Student: The target is corrinoid adenosyltransferase MMAB: MKIYTKTGDKGTSALFSGERRPKNDEVFEALGTTDELTSHLGLAREYCDEQNNGLSEKLEKIQCLLQDIGSNIATPRGHSNDARKARTTFDEDGGLVAELEKWIDDMDETLPPLKNFILPSGGRAASSLHIARSVCRRAERRVHPLIDKDDADSTTGKYLNRLSDFLFNAARYAAQKEGKEEVIYKKQKAGSNQ

The starting nanobody, numbered sequentially, is: EVQLVESGGGLVQTGGSLRLSCTASGSISRFLFMGWYRQVPGTQYELVAGISSSRRTYYEDSVKGRFTISRDNAKNTLYLQMNSLKPEDTGMYYCAGLSGGGLRLSWGQGTQVTVSS

The predicted pose of the binder on its target:
Amino acid sequence: MKIYTKTGDKGTSALFSGERRPKNDEVFEALGTTDELTSHLGLAREYCDEQNNGLSEKLEKIQCLLQDIGSNIATPRGHSNDARKARTTFDEDGGLVAELEKWIDDMDETLPPLKNFILPSGGRAASSLHIARSVCRRAERRVHPLIDKDDADSTTGKYLNRLSDFLFNAARYAAQKEGKEEVIYKKQKAGSNQ
Amino acid sequence: EVQLVESGGGLVQTGGSLRLSCTASGSISRFLFMGWYRQVPGTQYELVAGISSSRRTYYEDSVKGRFTISRDNAKNTLYLQMNSLKPEDTGMYYCAGLSGGGLRLSWGQGTQVTVSS
């Protein structure tokens, strides 16, 4: 479903409520970042399928949940009727966040302990998951002003926060499954050029 | 941006004990990994003990059985109980945590541990 109208050339867009706001409004920043995130997950899924690393189904479910988060964001709680709010409530019982936490821990049990900090790396699936991870952090930052105003469910922020942790573990998991090495961070010193 | 502050270092005799604490300015439940690192003079930082979000622990071979890492999420504090200390345990000990989806490595300022013969 499209949430934008043709009047976007005037620097405004419509919400699900029918309200029109400037395109740089906090709601449209959050929706745009969420759209960017699911697009990167779509790319990451292509690489995960290519390598058969077992992540594709989880990522597809996450993309569906990002659509549900978008619906919550596009239905400002302070400016929408009760029926619209009820239809767009996100993770009311916390079960979706708990599912992410379980998936994080399941992967952690199979991953080697981190003895060194790593740079985003580990092959194309892992690298695309690291891009998605960083965009996920931006999406969380964009949703928080809406949560602070009680216009979005706080569970959307909780989910995005935990999702970035999931994507980190998923990137490491993909690298491990594909036999790719991760690049180790080393603290740099000024003037160490010989 | 969670800040980490270590305490509990000091001078102790061989065979003694110390308990290092690392207090965070925010929730530590969001860290995917926390650990204690030691800087041996002239070398890189080395992980001494670590604990993951799923509570898996790691210990360097030279400290296994003597050191115990634990975390108290309610107090936002990471601990290192150090027993049966040896002179080779002397060093600067740093608390570190990996947070923000693995993007950010947070370090404390360090606490000195000196074990005398």

Tutor: All structures and outcomes here come from prediction, with no measured affinities behind them.

Student: The first round changes S to R at position 99 and L to Y at position 103, both in CDR3. What happens?

Tutor: Computed binding goes up, making this the incumbent. Y103 rests against the target's P120, whereas leucine touched R137. R99 only grazes the target's R137 and D165, and the binder's G100 gains a backbone hydrogen bond to D165. Either mutation could be responsible.

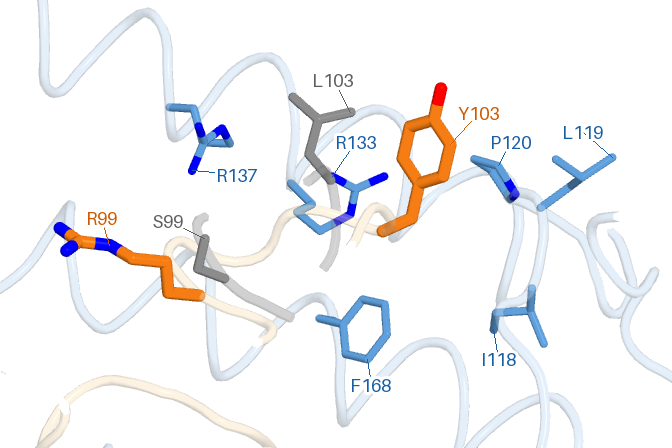
S to R at position 99 and L to Y at position 103 near the target's P120 and R137, with old side chains gray, new ones orange and target residues blue. These views use one predicted model apiece and draw its polar contacts as dashes; some don't hold up in repeat predictions, and the text doesn't count them.

Student: What about R to Q at position 56, in CDR2, with G to W at position 100?

Tutor: The design ranks far lower and is dropped. R56 hydrogen-bonded to the target's backbone at D108 and L111; glutamine only contacts P113. Tryptophan trades G100's backbone bond for contact with the target's D108 and N169. The pose shifts, perhaps to accommodate its bulk.

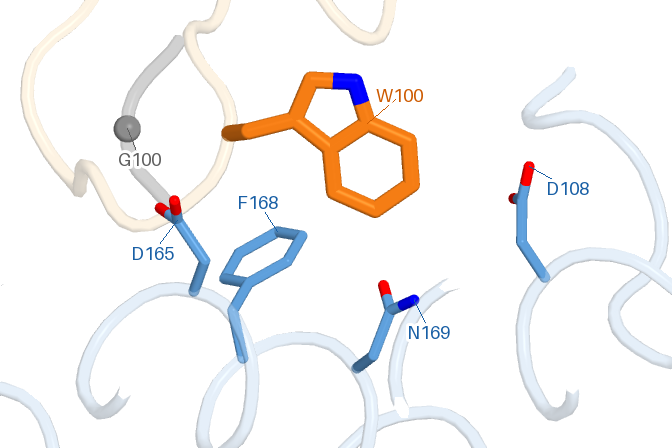
G to W at position 100 near the target's D108 and N169, with the old binder overlaid on the new pose.

Student: And F to W at position 33, in CDR1, with Y to W at position 58?

Tutor: The ranking hardly moves, so the incumbent stays. W33 lies against the target's P113 and L114, where phenylalanine merely brushed L114. W58 keeps tyrosine's contacts with the target's P113 and K115. The binder's G100 loses its backbone bond, possibly offsetting any gain.

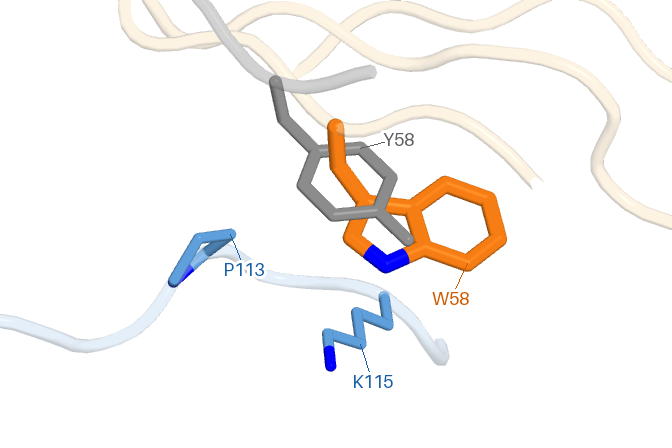
Y to W at position 58 beside the target's P113 and K115.

Student: Next come R to H at position 30 and L to P at position 105.

Tutor: This design is predicted to bind more tightly and becomes the incumbent. H30 hydrogen-bonds to the target's R162, which arginine only skimmed and may have repelled. Proline keeps leucine's contact with the target's F117. The binder's F33 also settles against P113 and L114, and its framework Y37 bonds to L114's backbone. Neither mutation can be credited alone.

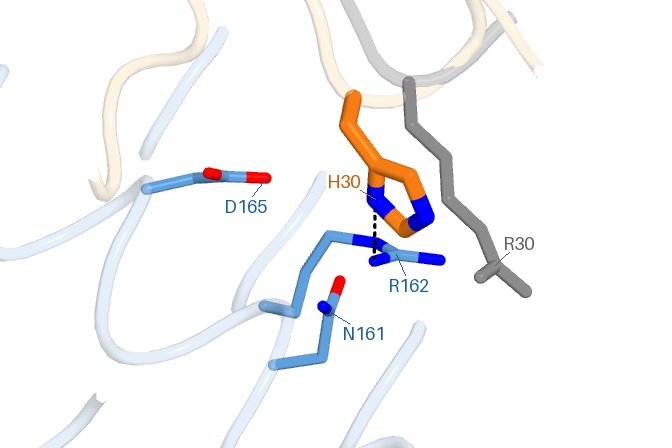
R to H at position 30 near the target's N161, R162 and D165.

Student: How do S to D at position 52 and R to L at position 99 fare?

Tutor: Computed binding goes down sharply, and both are discarded. S52 hydrogen-bonded to the target's D108. Aspartate loses that bond, plausibly through charge repulsion, and the pose shifts. Neither residue at position 99 makes steady contact, so suspicion falls on the aspartate.

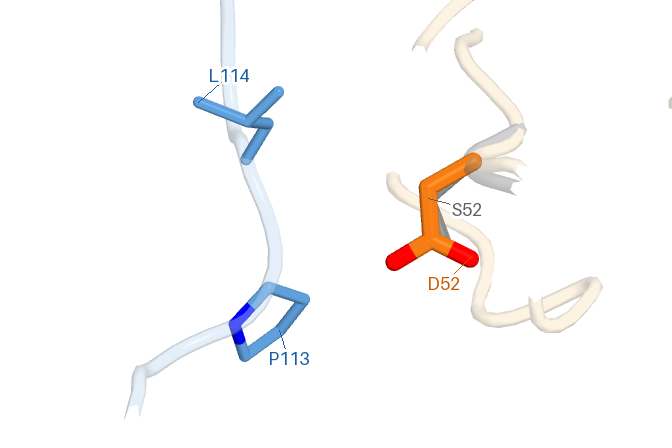
S to D at position 52 near the target's P113 and L114, with the old binder overlaid on the new pose.

Student: Suppose we change S to P at position 53 and G to N at position 101.

Tutor: That ranks much lower, leaving the incumbent in place. Proline has no hydroxyl to maintain serine's hydrogen bond with the target's D105. G101's backbone bonded to the target's R133, R137 and D165, whereas asparagine just leans on R137.

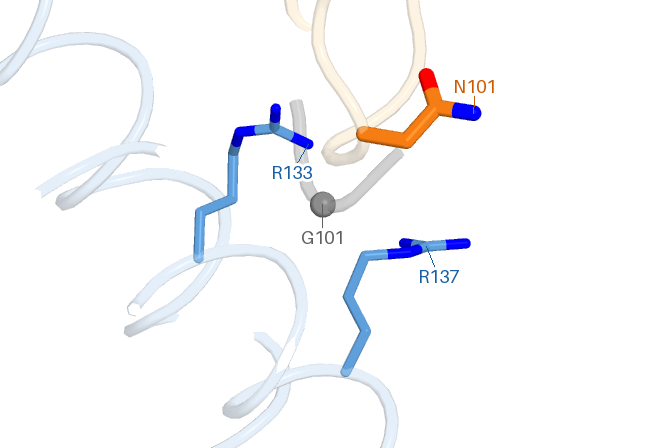
G to N at position 101 near the target's R133 and R137, with the old binder overlaid on the new pose.

Student: What of R to H at position 99 with G to I at position 101?

Tutor: The pair is predicted to bind more weakly and is set aside. Position 99 still lacks a steady partner. Isoleucine touches the target's R137 and keeps the backbone bond there, but loses those to R133 and D165. Glycine's small size and flexibility probably let the loop fit closely.

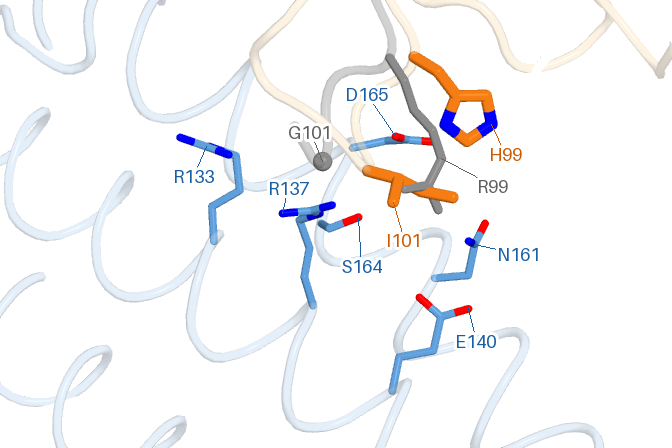
R to H at position 99 and G to I at position 101 near the target's R133, R137 and D165.

Student: Then L to R at position 32 and F to M at position 33?

Tutor: Computed binding goes down a long way, so neither is kept. R32 retains leucine's contact with the target's F168 and hydrogen-bonds to N169 and D165's backbone. But methionine leaves the target's P113 and L114 for F117, and the binder's Y37 and S52 lose their bonds. New hydrogen bonds evidently need not repay what is displaced.

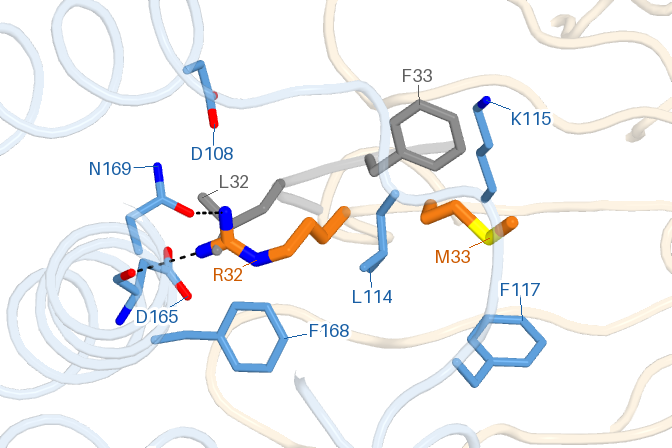
L to R at position 32 and F to M at position 33 near the target's L114, F117, F168 and N169.

Student: How about Y to E at position 58 and L to W at position 98?

Tutor: The incumbent stays, as this ranks far lower. Glutamate touches the target's P113 but loses K115, despite their opposite charges. Tryptophan adds the target's I118 to leucine's partners, F117 and F168, while the binder's F33 loses P113. Crowding or the missing tyrosine ring could be responsible.

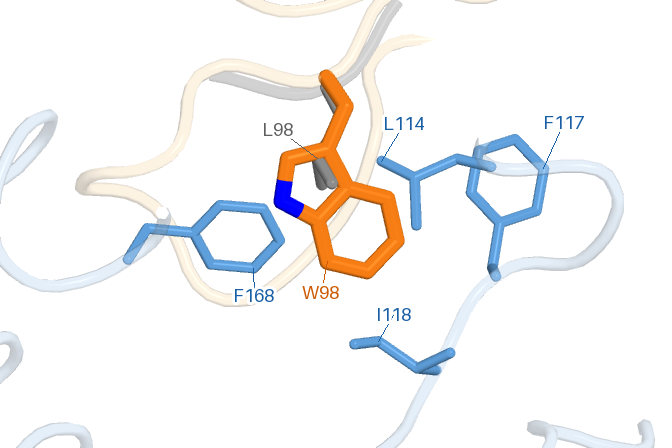
L to W at position 98 among the target's F117, I118 and F168.

Student: Now S to T at position 53 and P to S at position 105.

Tutor: Computed binding is essentially unchanged, and neither is adopted. Threonine's hydroxyl preserves the bond to the target's D105, and the residue also touches D108. Serine gives up proline's contact with the target's F117. Gains in CDR2 may balance losses in CDR3.

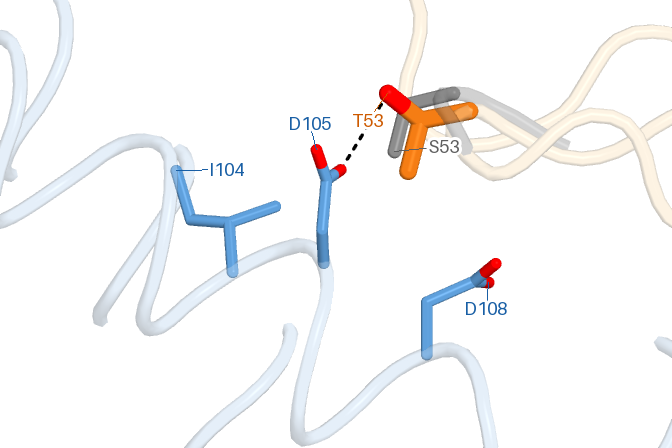
S to T at position 53 beside the target's D105 and D108.

Student: What does Y to W at position 58 do alone?

Tutor: It ranks about level, so tyrosine stays. Tryptophan holds the target's P113 but not K115, suggesting that either ring serves and the lysine contact matters little.

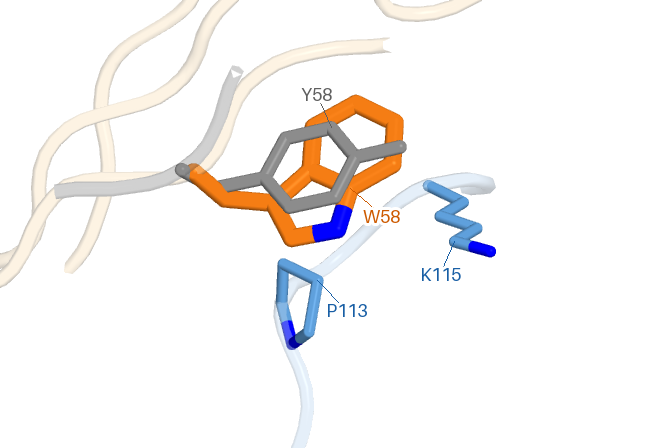
Y to W at position 58 near the target's P113 and K115.

Student: And F to W at position 33 alone?

Tutor: It ranks higher and becomes the incumbent. The larger ring keeps the target's P113 and L114 and also reaches F117, probably burying more nonpolar surface. Its earlier neutral result came with another mutation and a different incumbent.

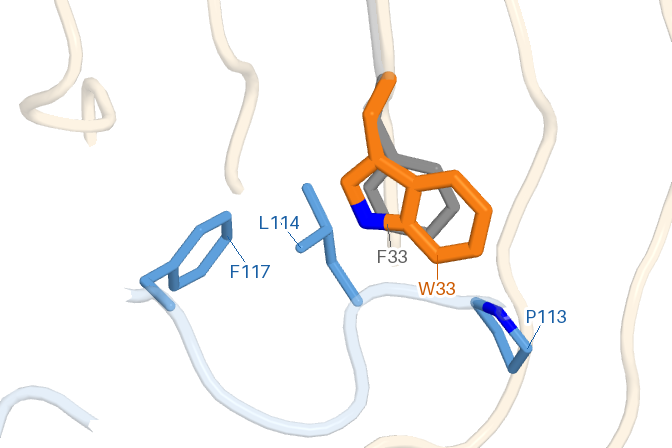
F to W at position 33 against the target's P113, L114 and F117.

Student: What follows from S to R at position 54 and Y to T at position 58?

Tutor: The design is predicted to bind far more weakly and is dropped. Arginine forms a salt bridge with the target's D105 but forfeits serine's bond to D108. Threonine still touches the target's P113, though without a ring's broad face, and the binder's Y37 loses its bond. Charge pairing does not rescue this combination.

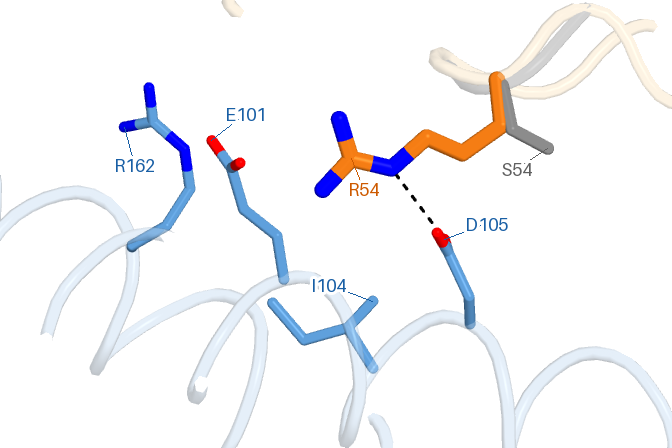
S to R at position 54 near the target's D105, with the old binder overlaid on the new pose.

Student: Take Y to K at position 58 with L to G at position 98.

Tutor: Computed binding goes down steeply, and the incumbent holds. Lysine leaves the target's P113 for K115. Glycine removes the side chain that nestled against the target's F117 and F168, probably leaving a gap. The pose shifts as well.

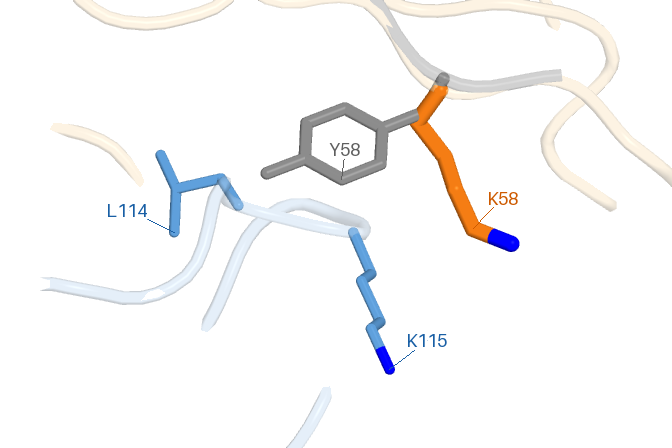
Y to K at position 58 near the target's L114 and K115, with the old binder overlaid on the new pose.

Student: And W to Y at position 33 with S to T at position 54?

Tutor: They rank much lower and are discarded. Threonine preserves serine's contacts with the target's D105 and D108. Tyrosine keeps the target's L114 but abandons P113 and F117, touching F168 and bonding to R172 instead. That rearrangement seems the likelier cause.

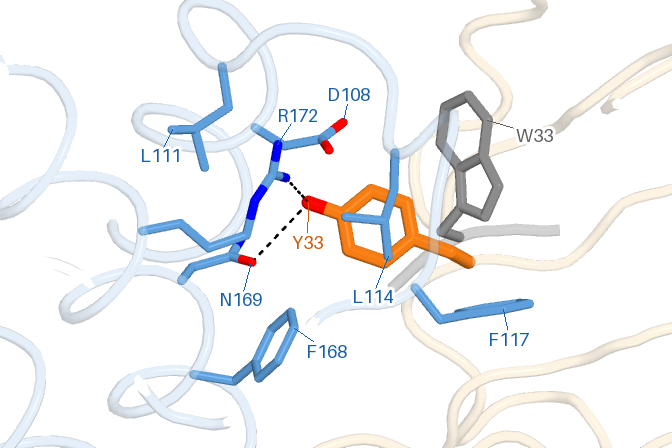
W to Y at position 33 among the target's L114, F117, F168 and R172.

Student: What about L to Y at position 32 and S to T at position 52?

Tutor: This is predicted to bind more weakly, so neither carries forward. Tyrosine keeps the target's F168 and hydrogen-bonds to D108, N169 and R172. However, the binder's T52 and S54 lack the bonds both serines made to D108. Either larger side chain may be disturbing CDR2.

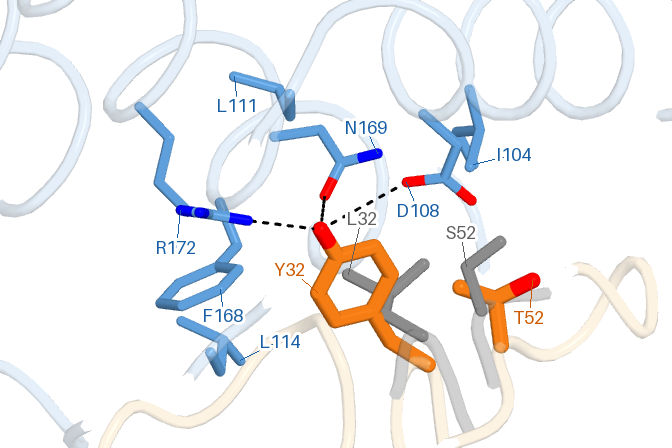
L to Y at position 32 and S to T at position 52 near the target's D108, N169 and R172.

Student: And S to Y at position 53 with R to S at position 99?

Tutor: Computed binding holds steady, and the incumbent remains. Tyrosine exchanges the bond to the target's D105 for contact along I104, D105 and D108. Serine loses only arginine's glancing contacts, hinting that position 99 contributes little.

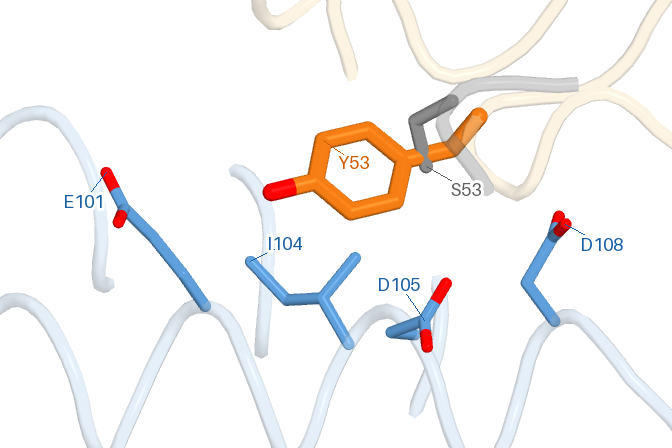
S to Y at position 53 along the target's I104, D105 and D108.

Student: Which design comes out best?

Tutor: The one carrying H30, W33, R99, Y103 and P105. It ranks far higher than the start, with a confidently predicted interface: EVQLVESGGGLVQTGGSLRLSCTASGSISHFLWMGWYRQVPGTQYELVAGISSSRRTYYEDSVKGRFTISRDNAKNTLYLQMNSLKPEDTGMYYCAGLRGGGYRPSWGQGTQVTVSS

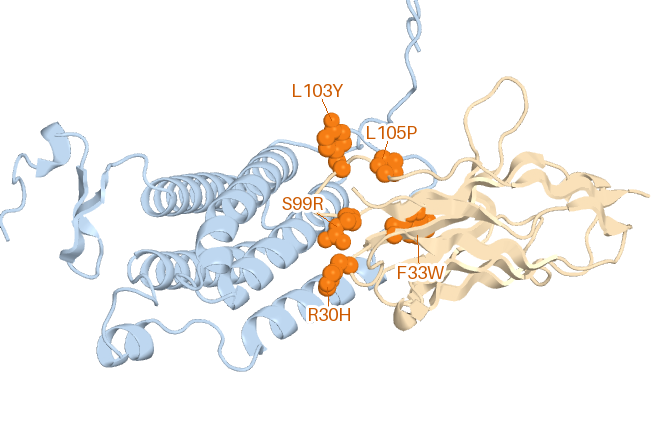
The final complex, with the target pale blue, the binder pale orange and side chains differing from the start as orange spheres.

Student: So what does this target want from a binder?

Tutor: The predictions favor nonpolar cover for the target's P113, L114, F117 and F168. Tryptophan at binder position 33 has the clearest support, alongside leucines at 32 and 98 and an aromatic ring at 58.

The target's acidic D105 and D108 appear to suit small hydrogen-bond donors, notably the binder's S52 and S54, while its R56 reaches the nearby target backbone. Glycines at 100 and 101 offer backbone bonds to the target's R133, R137 and D165. The binder's H30 and Y103 meet R162 and P120, though each arrived in a pair. Positions 53 and 99 look more tolerant.

The predictions discourage negative charge beside the target's D108, bulk replacing those glycines, drastic size changes at binder position 98, and new polar contacts that displace existing ones. Most of these cautions rest on paired mutations, so individual blame remains an inference.